Scientist: What is the starting design, and how does it sit?

Colleague: It is a 113-residue nanobody against an actinomycete protein with an Activator of Hsp90 ATPase homologue 1/2-like C-terminal domain. Every structure and outcome here is computed, with no experimental check.

Scientist: Here is the target: MSDQIPSEAPEATMDTAVRVSRQVSHPIDDVWKVLLTDEGTEALLGPGGKLGTKGQGWQADDGTHGVTRSFHAKEQIRFSWHRDQDAPATIVDLELAPVDDNTTKLEIVHDKLPVDADREWLSDRWTKALDRIADDAL

And the starting binder, numbered sequentially rather than by an antibody scheme: EVQLVESGGGVVQPGGSLRLSCVASRIFDDYTVMAWYRQTPGNQRDWLATIFPLGQTYYADSVKGRFTVSRDNAKNTVYLQMNSLRPEDTALYYCRDKETGYWGQGTLVTVSS

Co-folded model of the target and the binder:
Amino acid sequence: MSDQIPSEAPEATMDTAVRVSRQVSHPIDDVWKVLLTDEGTEALLGPGGKLGTKGQGWQADDGTHGVTRSFHAKEQIRFSWHRDQDAPATIVDLELAPVDDNTTKLEIVHDKLPVDADREWLSDRWTKALDRIADDAL
Amino acid sequence: EVQLVESGGGVVQPGGSLRLSCVASRIFDDYTVMAWYRQTPGNQRDWLATIFPLGQTYYADSVKGRFTVSRDNAKNTVYLQMNSLRPEDTALYYCRDKETGYWGQGTLVTVSS
Repeated sequence: MSDQIPSEAPEATMDTAVRVSRQVSHPIDDVWKVLLTDEGTEALLGPGGKLGTKGQGWQADDGTHGVTRSFHAKEQIRFSWHRDQDAPATIVDLELAPVDDNTTKLEIVHDKLPVDADREWLSDRWTKALDRIADDAL
Repeated sequence: EVQLVESGGGVVQPGGSLRLSCVASRIFDDYTVMAWYRQTPGNQRDWLATIFPLGQTYYADSVKGRFTVSRDNAKNTVYLQMNSLRPEDTALYYCRDKETGYWGQGTLVTVSS
């Protein structure tokens, strides 16, 4: 029996992630610089949400909150995310990749979601976050 | 599995103070978020306060100004200092490790004359 074949059939039918992406007509260096600002992180998290530094707690005006976990320059920002004070922790990655010298792909991967998470609401939320970054902060 | 043990509950007169403690069975890491809740019979647990890894705190309006949450990471412990207690603060008080979702068993606070 192969140890590399995971017995994940039941878990494979339980999608634990929401993914949204957008390309922006800006070099990756410019996108990264914006994402380090209060304006950029407020565009990402919603009004009142500011990532700060590793280990910092943040809370947006709508009660969503989390802990900033890591910054990997021009590659990824990771933070935890709670829908409200009663909700379990989830993990969000904002990933950057160059498409070419003047175009960057942004992708949000929201992982560790409970089975009953409202995935359409989350997809819409993160799509709007990427739109704010592209349209308002850049 | 994480175990959380609350202590410090008891009977106190209105206007009095109590300090609750919650000791965790795991080491608090750079991402550990702890919170306090309370519950009266027949009701849902109410969130009271949250403390983030670097010490930033948030409070429910009902306790802001009277309760203070703090943490001692070296002891894997979170505290709730409760001042100016009122009869409506009578409840079972729980701590929660918000990153793992585990709850303590609770400690009873009774405020009565």

Colleague: The binder's CDR2 lies across target strands carrying Gly55 to Gln59, His65 and Val67. Its CDR1 meets target Lys54 and Arg69, and its CDR3 reaches Arg69, His82 and the loop bearing Gln85. Binder framework residues Tyr37 and Trp47 also hydrogen-bond to Gln85.

Scientist: How does the first round's edit, binder Tyr31 to Arg in CDR1, affect binding?

Colleague: Predicted binding is essentially unaltered, so the start remains the running best. Tyrosine packs against target Lys54 and Arg69 and hydrogen-bonds to the Arg69 backbone. Arginine keeps only the Arg69 packing and brings like charges together, at surprisingly little cost.

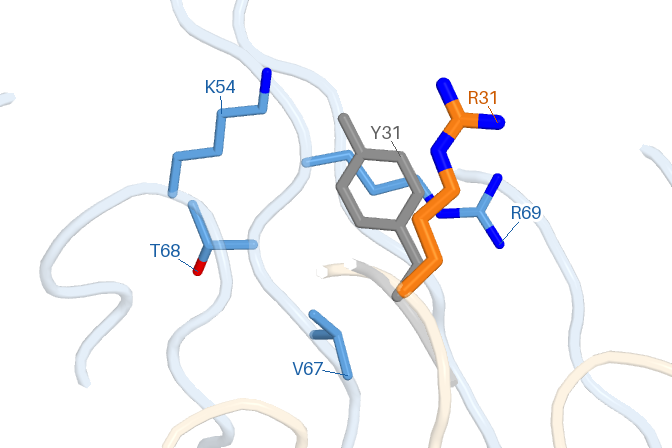
Binder Tyr31 to Arg near target Lys54 and Arg69, with the old side chain gray, the new one orange and target residues blue. Each close-up shows one of several predicted models, with close polar atoms joined by dashes; some don't hold up in repeat predictions, and the text doesn't count them.

Scientist: Are binder Tyr31 to Asn and, in CDR3, Glu99 to Arg expected to increase affinity?

Colleague: No, a large decrease is expected, and the model cannot place the binder reliably. Glu99 normally forms a salt bridge with target Arg69 and a hydrogen bond with His82. Reversing its charge plausibly causes repulsion, though losing the ring at 31 may contribute.

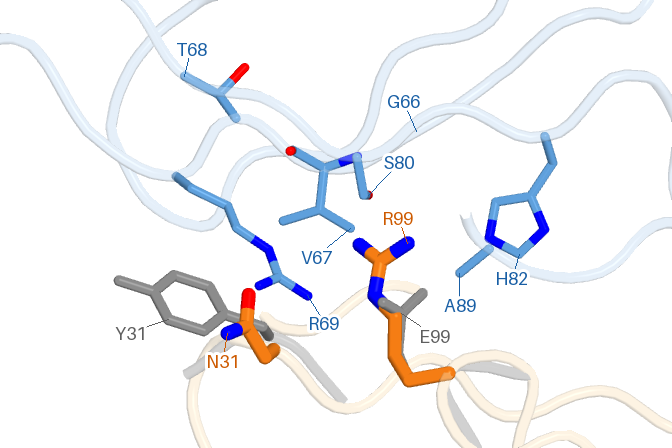
Binder Tyr31 to Asn and Glu99 to Arg, laid onto the earlier pose near target Arg69 and His82.

Scientist: Does binder Lys98 to Ser, in CDR3, improve, impair or maintain binding?

Colleague: It likely impairs it severely. Lysine lies against target His82 and hydrogen-bonds to His65 and Gln85. Serine only grazes His82 and Ala89, apparently too short to reach those bonding partners.

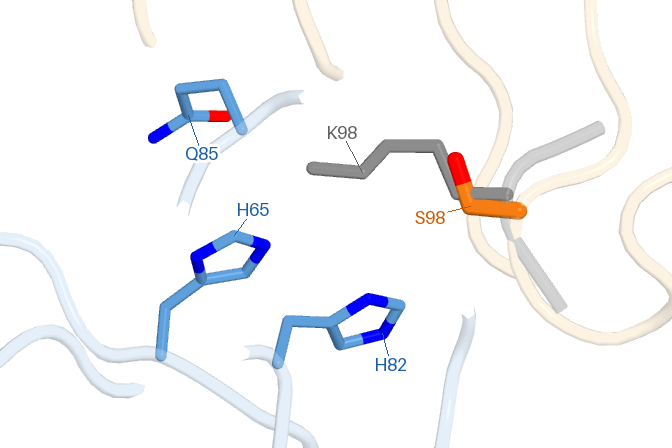
Binder Lys98 to Ser near target His65, His82 and Gln85.

Scientist: What is the impact of binder Asp30 to Ser in CDR1 with Pro53 to Phe in CDR2?

Colleague: Computed binding strength decreases. Position 30 hardly meets the target either way, but phenylalanine loses proline's packing on target Val67, and neighbouring CDR2 contacts with target His65 and Gln56 disappear. Proline may shape the loop, though neither edit is isolated.

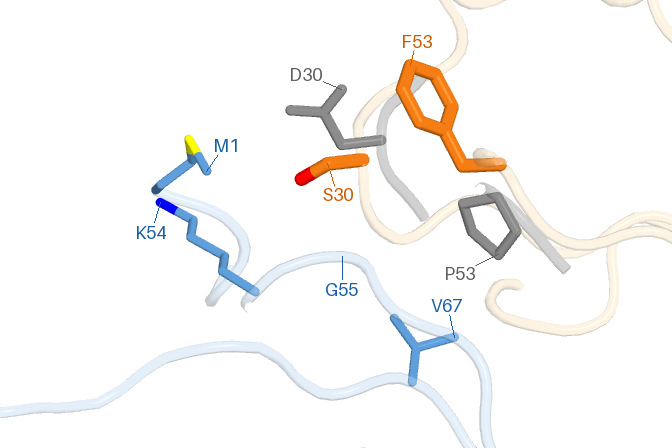
Binder Asp30 to Ser and Pro53 to Phe near target Lys54, Gly55 and Val67.

Scientist: Does binder Lys98 to Arg favour or disfavour binding?

Colleague: Neither, in the prediction, so lysine stays. Arginine keeps the bonds to target His65 and Gln85 and adds others to His82 and the Asp84 and Ala87 backbone. Given the serine result, a long, positive hydrogen-bond donor seems to be what matters.

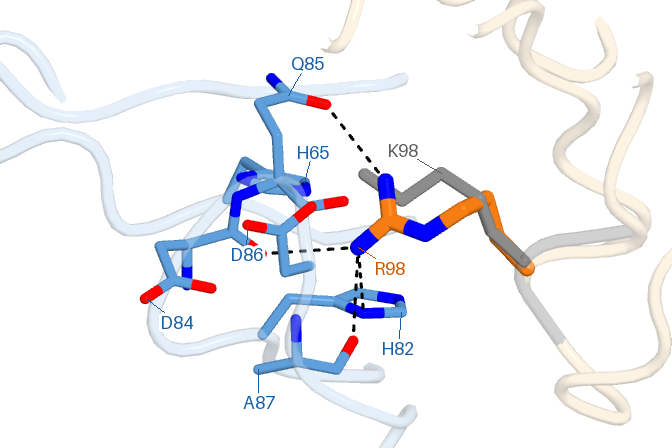
Binder Lys98 to Arg near target His65, His82, Asp84, Gln85 and Ala87.

Scientist: Could binder Asp30 to Glu with Glu99 to Gln give a tighter hold?

Colleague: No, the modelled hold is looser. Glu30 gains a salt bridge with target Lys54, but neutral Gln99 loses its grip on Arg69 and His82. The new bridge may not make up for the old one.

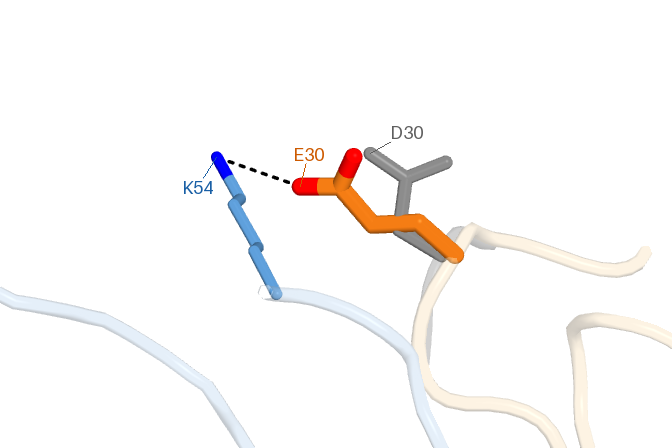
Binder Asp30 to Glu beside target Lys54.

Scientist: How do binder Thr50 to Ser and Phe52 to Gln, both in CDR2, affect binding?

Colleague: Predicted binding suffers badly. Position 50 loses its hydrogen bond to target Gln85. The ring at 52 covers target Gly57, His65 and Val67, whereas glutamine keeps only Gly57. Glycine leaves a flat surface that probably suits a ring, but either edit could be responsible.

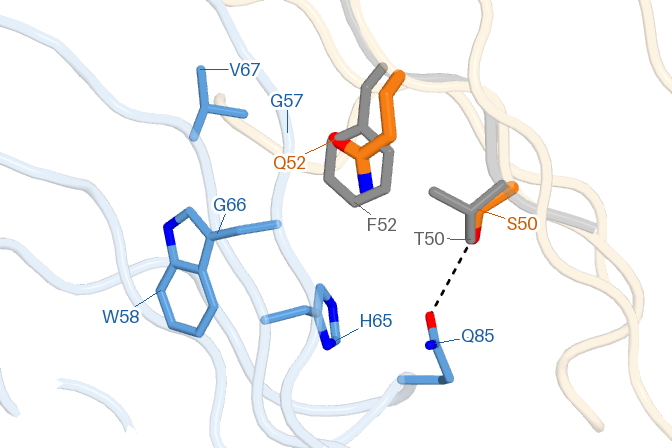
Binder Thr50 to Ser and Phe52 to Gln near target Gly57, His65, Val67 and Gln85.

Scientist: Is binder Arg96 to Leu, in CDR3, expected to raise affinity?

Colleague: No, a steep fall is expected. Arginine hydrogen-bonds to the backbone of target Asp86, which leucine's side chain cannot do, and leucine finds no lasting contact. That bond likely helps anchor the target loop.

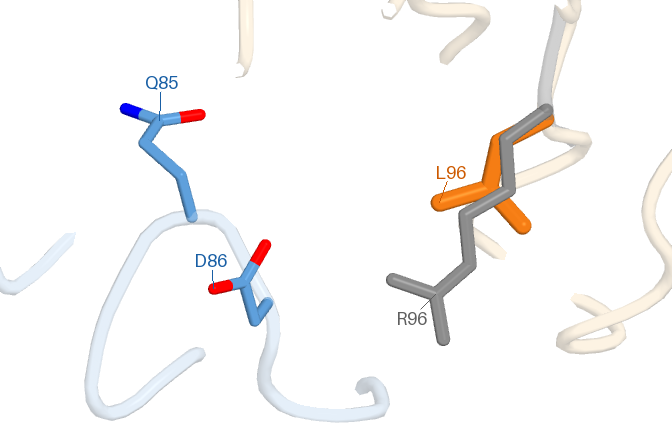
Binder Arg96 to Leu near target Gln85 and Asp86.

Scientist: What is your estimate for binder Tyr31 to Phe?

Colleague: It likely improves binding, and it becomes the running best. The hydrogen bond to the target's Arg69 backbone goes, but the ring keeps Lys54 and Arg69 and also reaches Gly55 and Val67. Without its hydroxyl, it may settle better against those nonpolar surfaces.

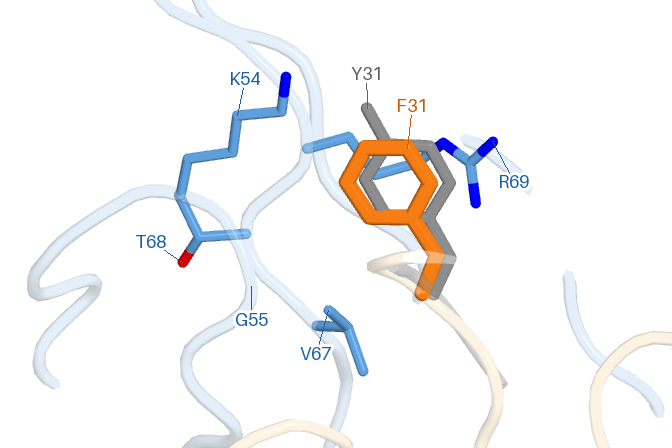
Binder Tyr31 to Phe near target Lys54, Gly55, Val67 and Arg69.

Scientist: What impact does binder Phe52 to Tyr have?

Colleague: Predicted binding strength increases, and the edit is carried forward. The ring keeps target Gly57 but leaves His65 and Val67, and binder Thr50 loses its bond to target Gln85. Meanwhile binder Asp30 gains packing on target Lys54, and binder Val33 and Glu99 on target Val67. The benefit may be a shifted fit, since the ring's own contacts don't explain it.

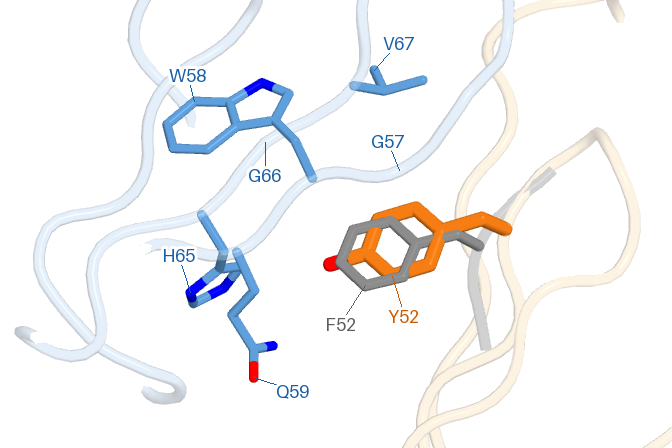
Binder Phe52 to Tyr near target Gly57, His65 and Val67.

Scientist: Does binder Gln56 to Asn, in CDR2, favour binding?

Colleague: The model shows little difference, so glutamine stays. Packing against the target's own Gln56 gives way to a hydrogen bond with the target's Gly57 backbone, seemingly an even trade.

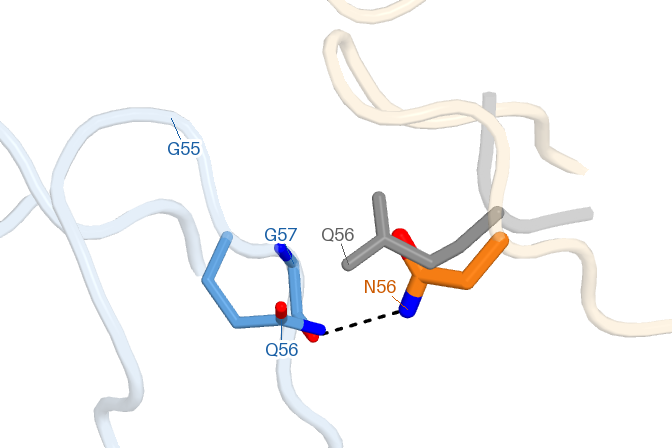
Binder Gln56 to Asn near target Gly55, Gln56 and Gly57.

Scientist: Could binder Phe31 to Ser and Val33 to Thr, both in CDR1, tighten the hold?

Colleague: No, a looser hold is predicted. Serine keeps target Arg69 but loses Lys54, and threonine only brushes target Val67, where valine packs. Binder Glu99 also loses target Val67 and His82. Together, these polar replacements probably cover the patch less well.

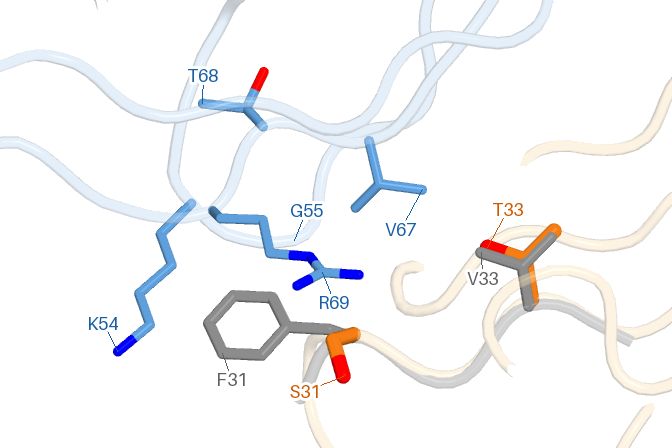
Binder Phe31 to Ser and Val33 to Thr near target Lys54, Val67 and Arg69.

Scientist: What is the effect of binder Leu54 to Val with Tyr58 to Phe, both in CDR2?

Colleague: Computed binding improves, and both join the running best. Position 54 still rests on target Gly55 and Gln56, and position 58 on target Gln59. Binder Tyr52 gains target Val67, and binder Gln56 packs against target Gly57. Trimmer side chains may let the loop sit closer, but the credit cannot be divided.

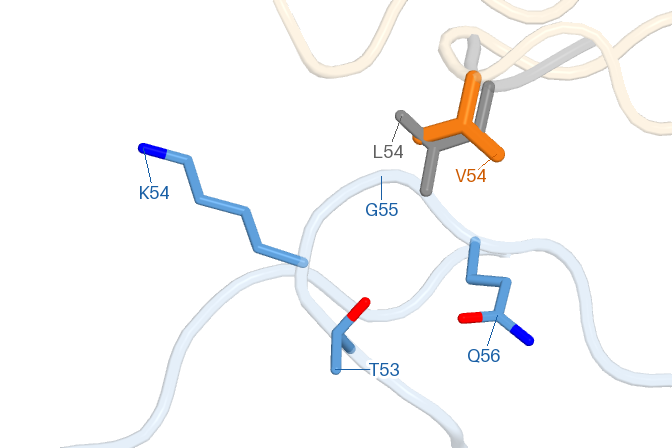
Binder Leu54 to Val near target Gly55 and Gln56.

Scientist: Should binder Tyr52 to Gly with Phe58 to Tyr increase affinity?

Colleague: No, a large drop is expected, with no trustworthy pose. Glycine removes the ring covering target Gly57 and Val67. That seems the likelier cause, since earlier designs accommodate tyrosine at 58.

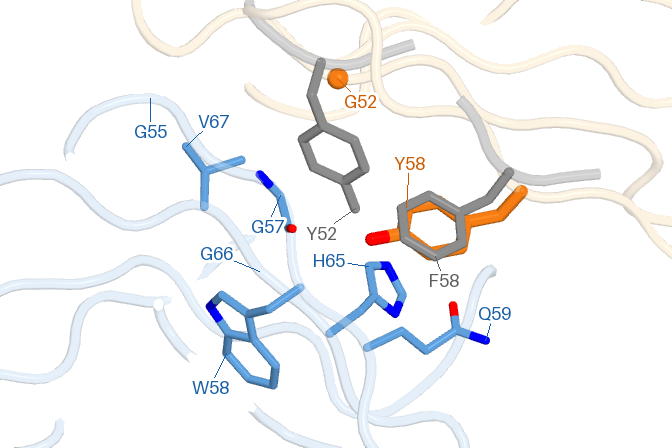
Binder Tyr52 to Gly and Phe58 to Tyr near target Gly57, Gln59 and Val67.

Scientist: How would you estimate binder Tyr52 to Arg with Phe58 to Trp?

Colleague: They likely impair binding greatly, and the placement is again uncertain. A flexible, charged chain may suit target Gly57 and Val67 poorly, or tryptophan may crowd target Gln59.

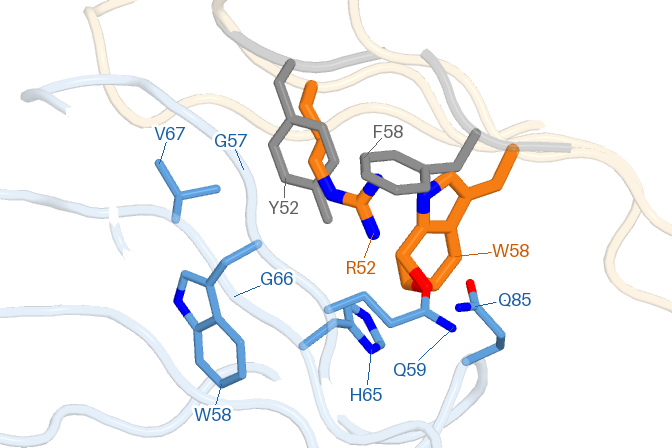
Binder Tyr52 to Arg and Phe58 to Trp near target Gly57, Gln59 and Val67.

Scientist: What is the impact of reverting binder Phe31 to Tyr and Tyr52 to Phe?

Colleague: Modelled binding strength falls sharply. Both rings keep their packing, and Tyr31 regains its bond to the target's Arg69 backbone, but binder Glu99 loses target Val67 and Ser80. The result agrees with the earlier separate gains, although these modest contact changes hardly explain its size.

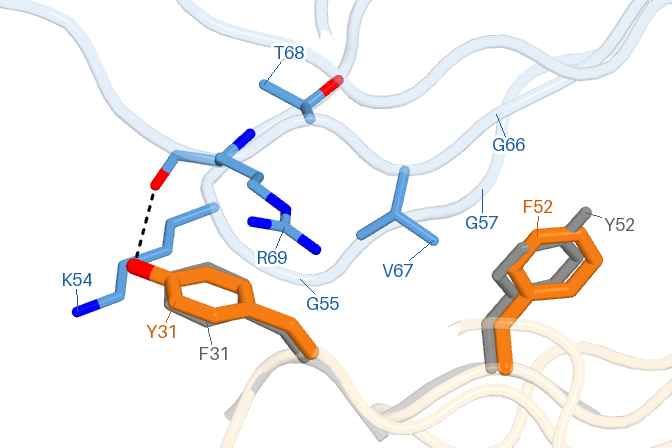
Binder Phe31 to Tyr and Tyr52 to Phe near target Lys54, Gly57, Val67 and Arg69.

Scientist: Does binder Val54 to Thr favour or disfavour binding?

Colleague: It is predicted to do neither, so valine stays. Threonine has a similar branched shape and makes the same contacts with target Gly55 and Gln56, suggesting that a hydroxyl is tolerated here.

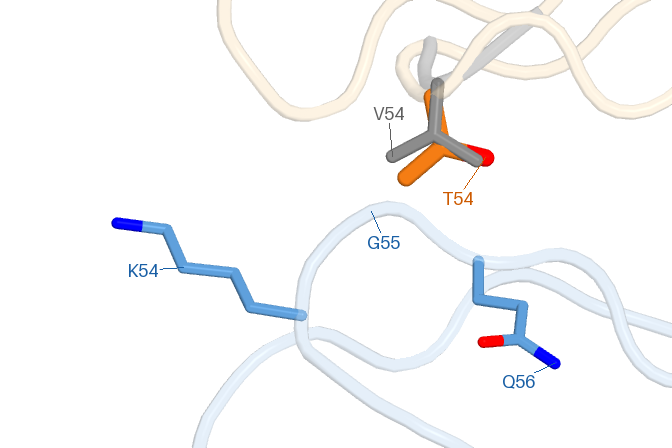
Binder Val54 to Thr near target Gly55 and Gln56.

Scientist: Could binder Asp30 to Glu with Tyr52 to Phe tighten the hold?

Colleague: No, the predicted hold is much looser. Either acid at 30 pairs with target Lys54, and either ring covers target Gly57 and Val67. Binder Thr50 regains target Gln85, but binder Val33 and Glu99 leave target Val67, and Glu99 also loses Ser80. Tyr52 may support that surrounding fit, though Glu30 could share the blame.

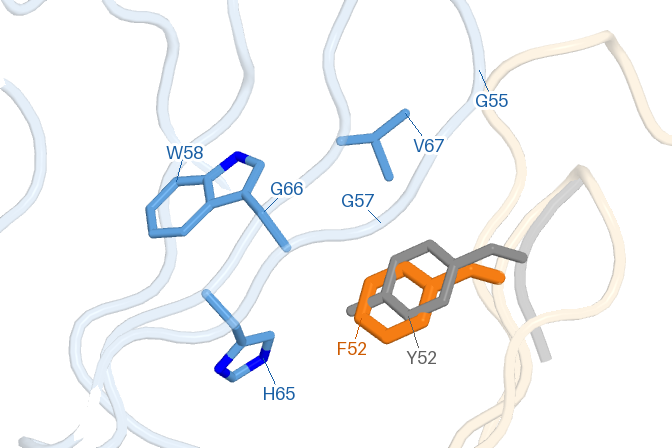
Binder Tyr52 to Phe near target Gly57 and Val67.

Scientist: Which design comes out best overall?

Colleague: The one carrying Tyr31 to Phe, Phe52 to Tyr, Leu54 to Val and Tyr58 to Phe. It is predicted to bind far better than the start, with a confidently modelled interface.

Its sequence is: EVQLVESGGGVVQPGGSLRLSCVASRIFDDFTVMAWYRQTPGNQRDWLATIYPVGQTFYADSVKGRFTVSRDNAKNTVYLQMNSLRPEDTALYYCRDKETGYWGQGTLVTVSS

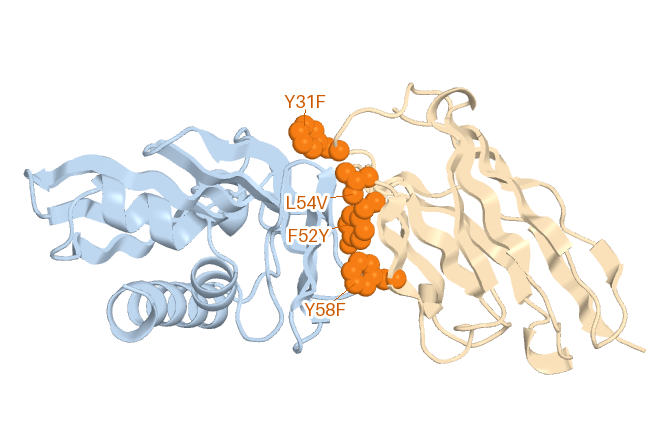
The final complex, with the target pale blue, the binder pale orange and side chains differing from the start as orange spheres.

Scientist: What does this target want from a binder?

Colleague: The predictions favour close packing over its strands: binder Phe31 against target Lys54 and Arg69, Tyr52 over target Gly57 and Val67, and Val33 and Pro53 on target Val67. Valine or threonine suits binder position 54, alongside Phe58 on target Gln59.

They also favour polar anchors. Binder Arg96 bonds to the target's Asp86 backbone, and lysine or arginine at 98 reaches target His65 and Gln85, with binder Tyr37 and Trp47 also holding Gln85. Binder Glu99 pairs with target Arg69, and binder Asp30 with target Lys54.

On these predictions, avoid replacing Arg96 with a hydrophobic residue or Lys98 with a short one. Removing the ring at 52, the proline at 53 or the negative charge at 99 also looks risky, though that evidence comes from paired edits.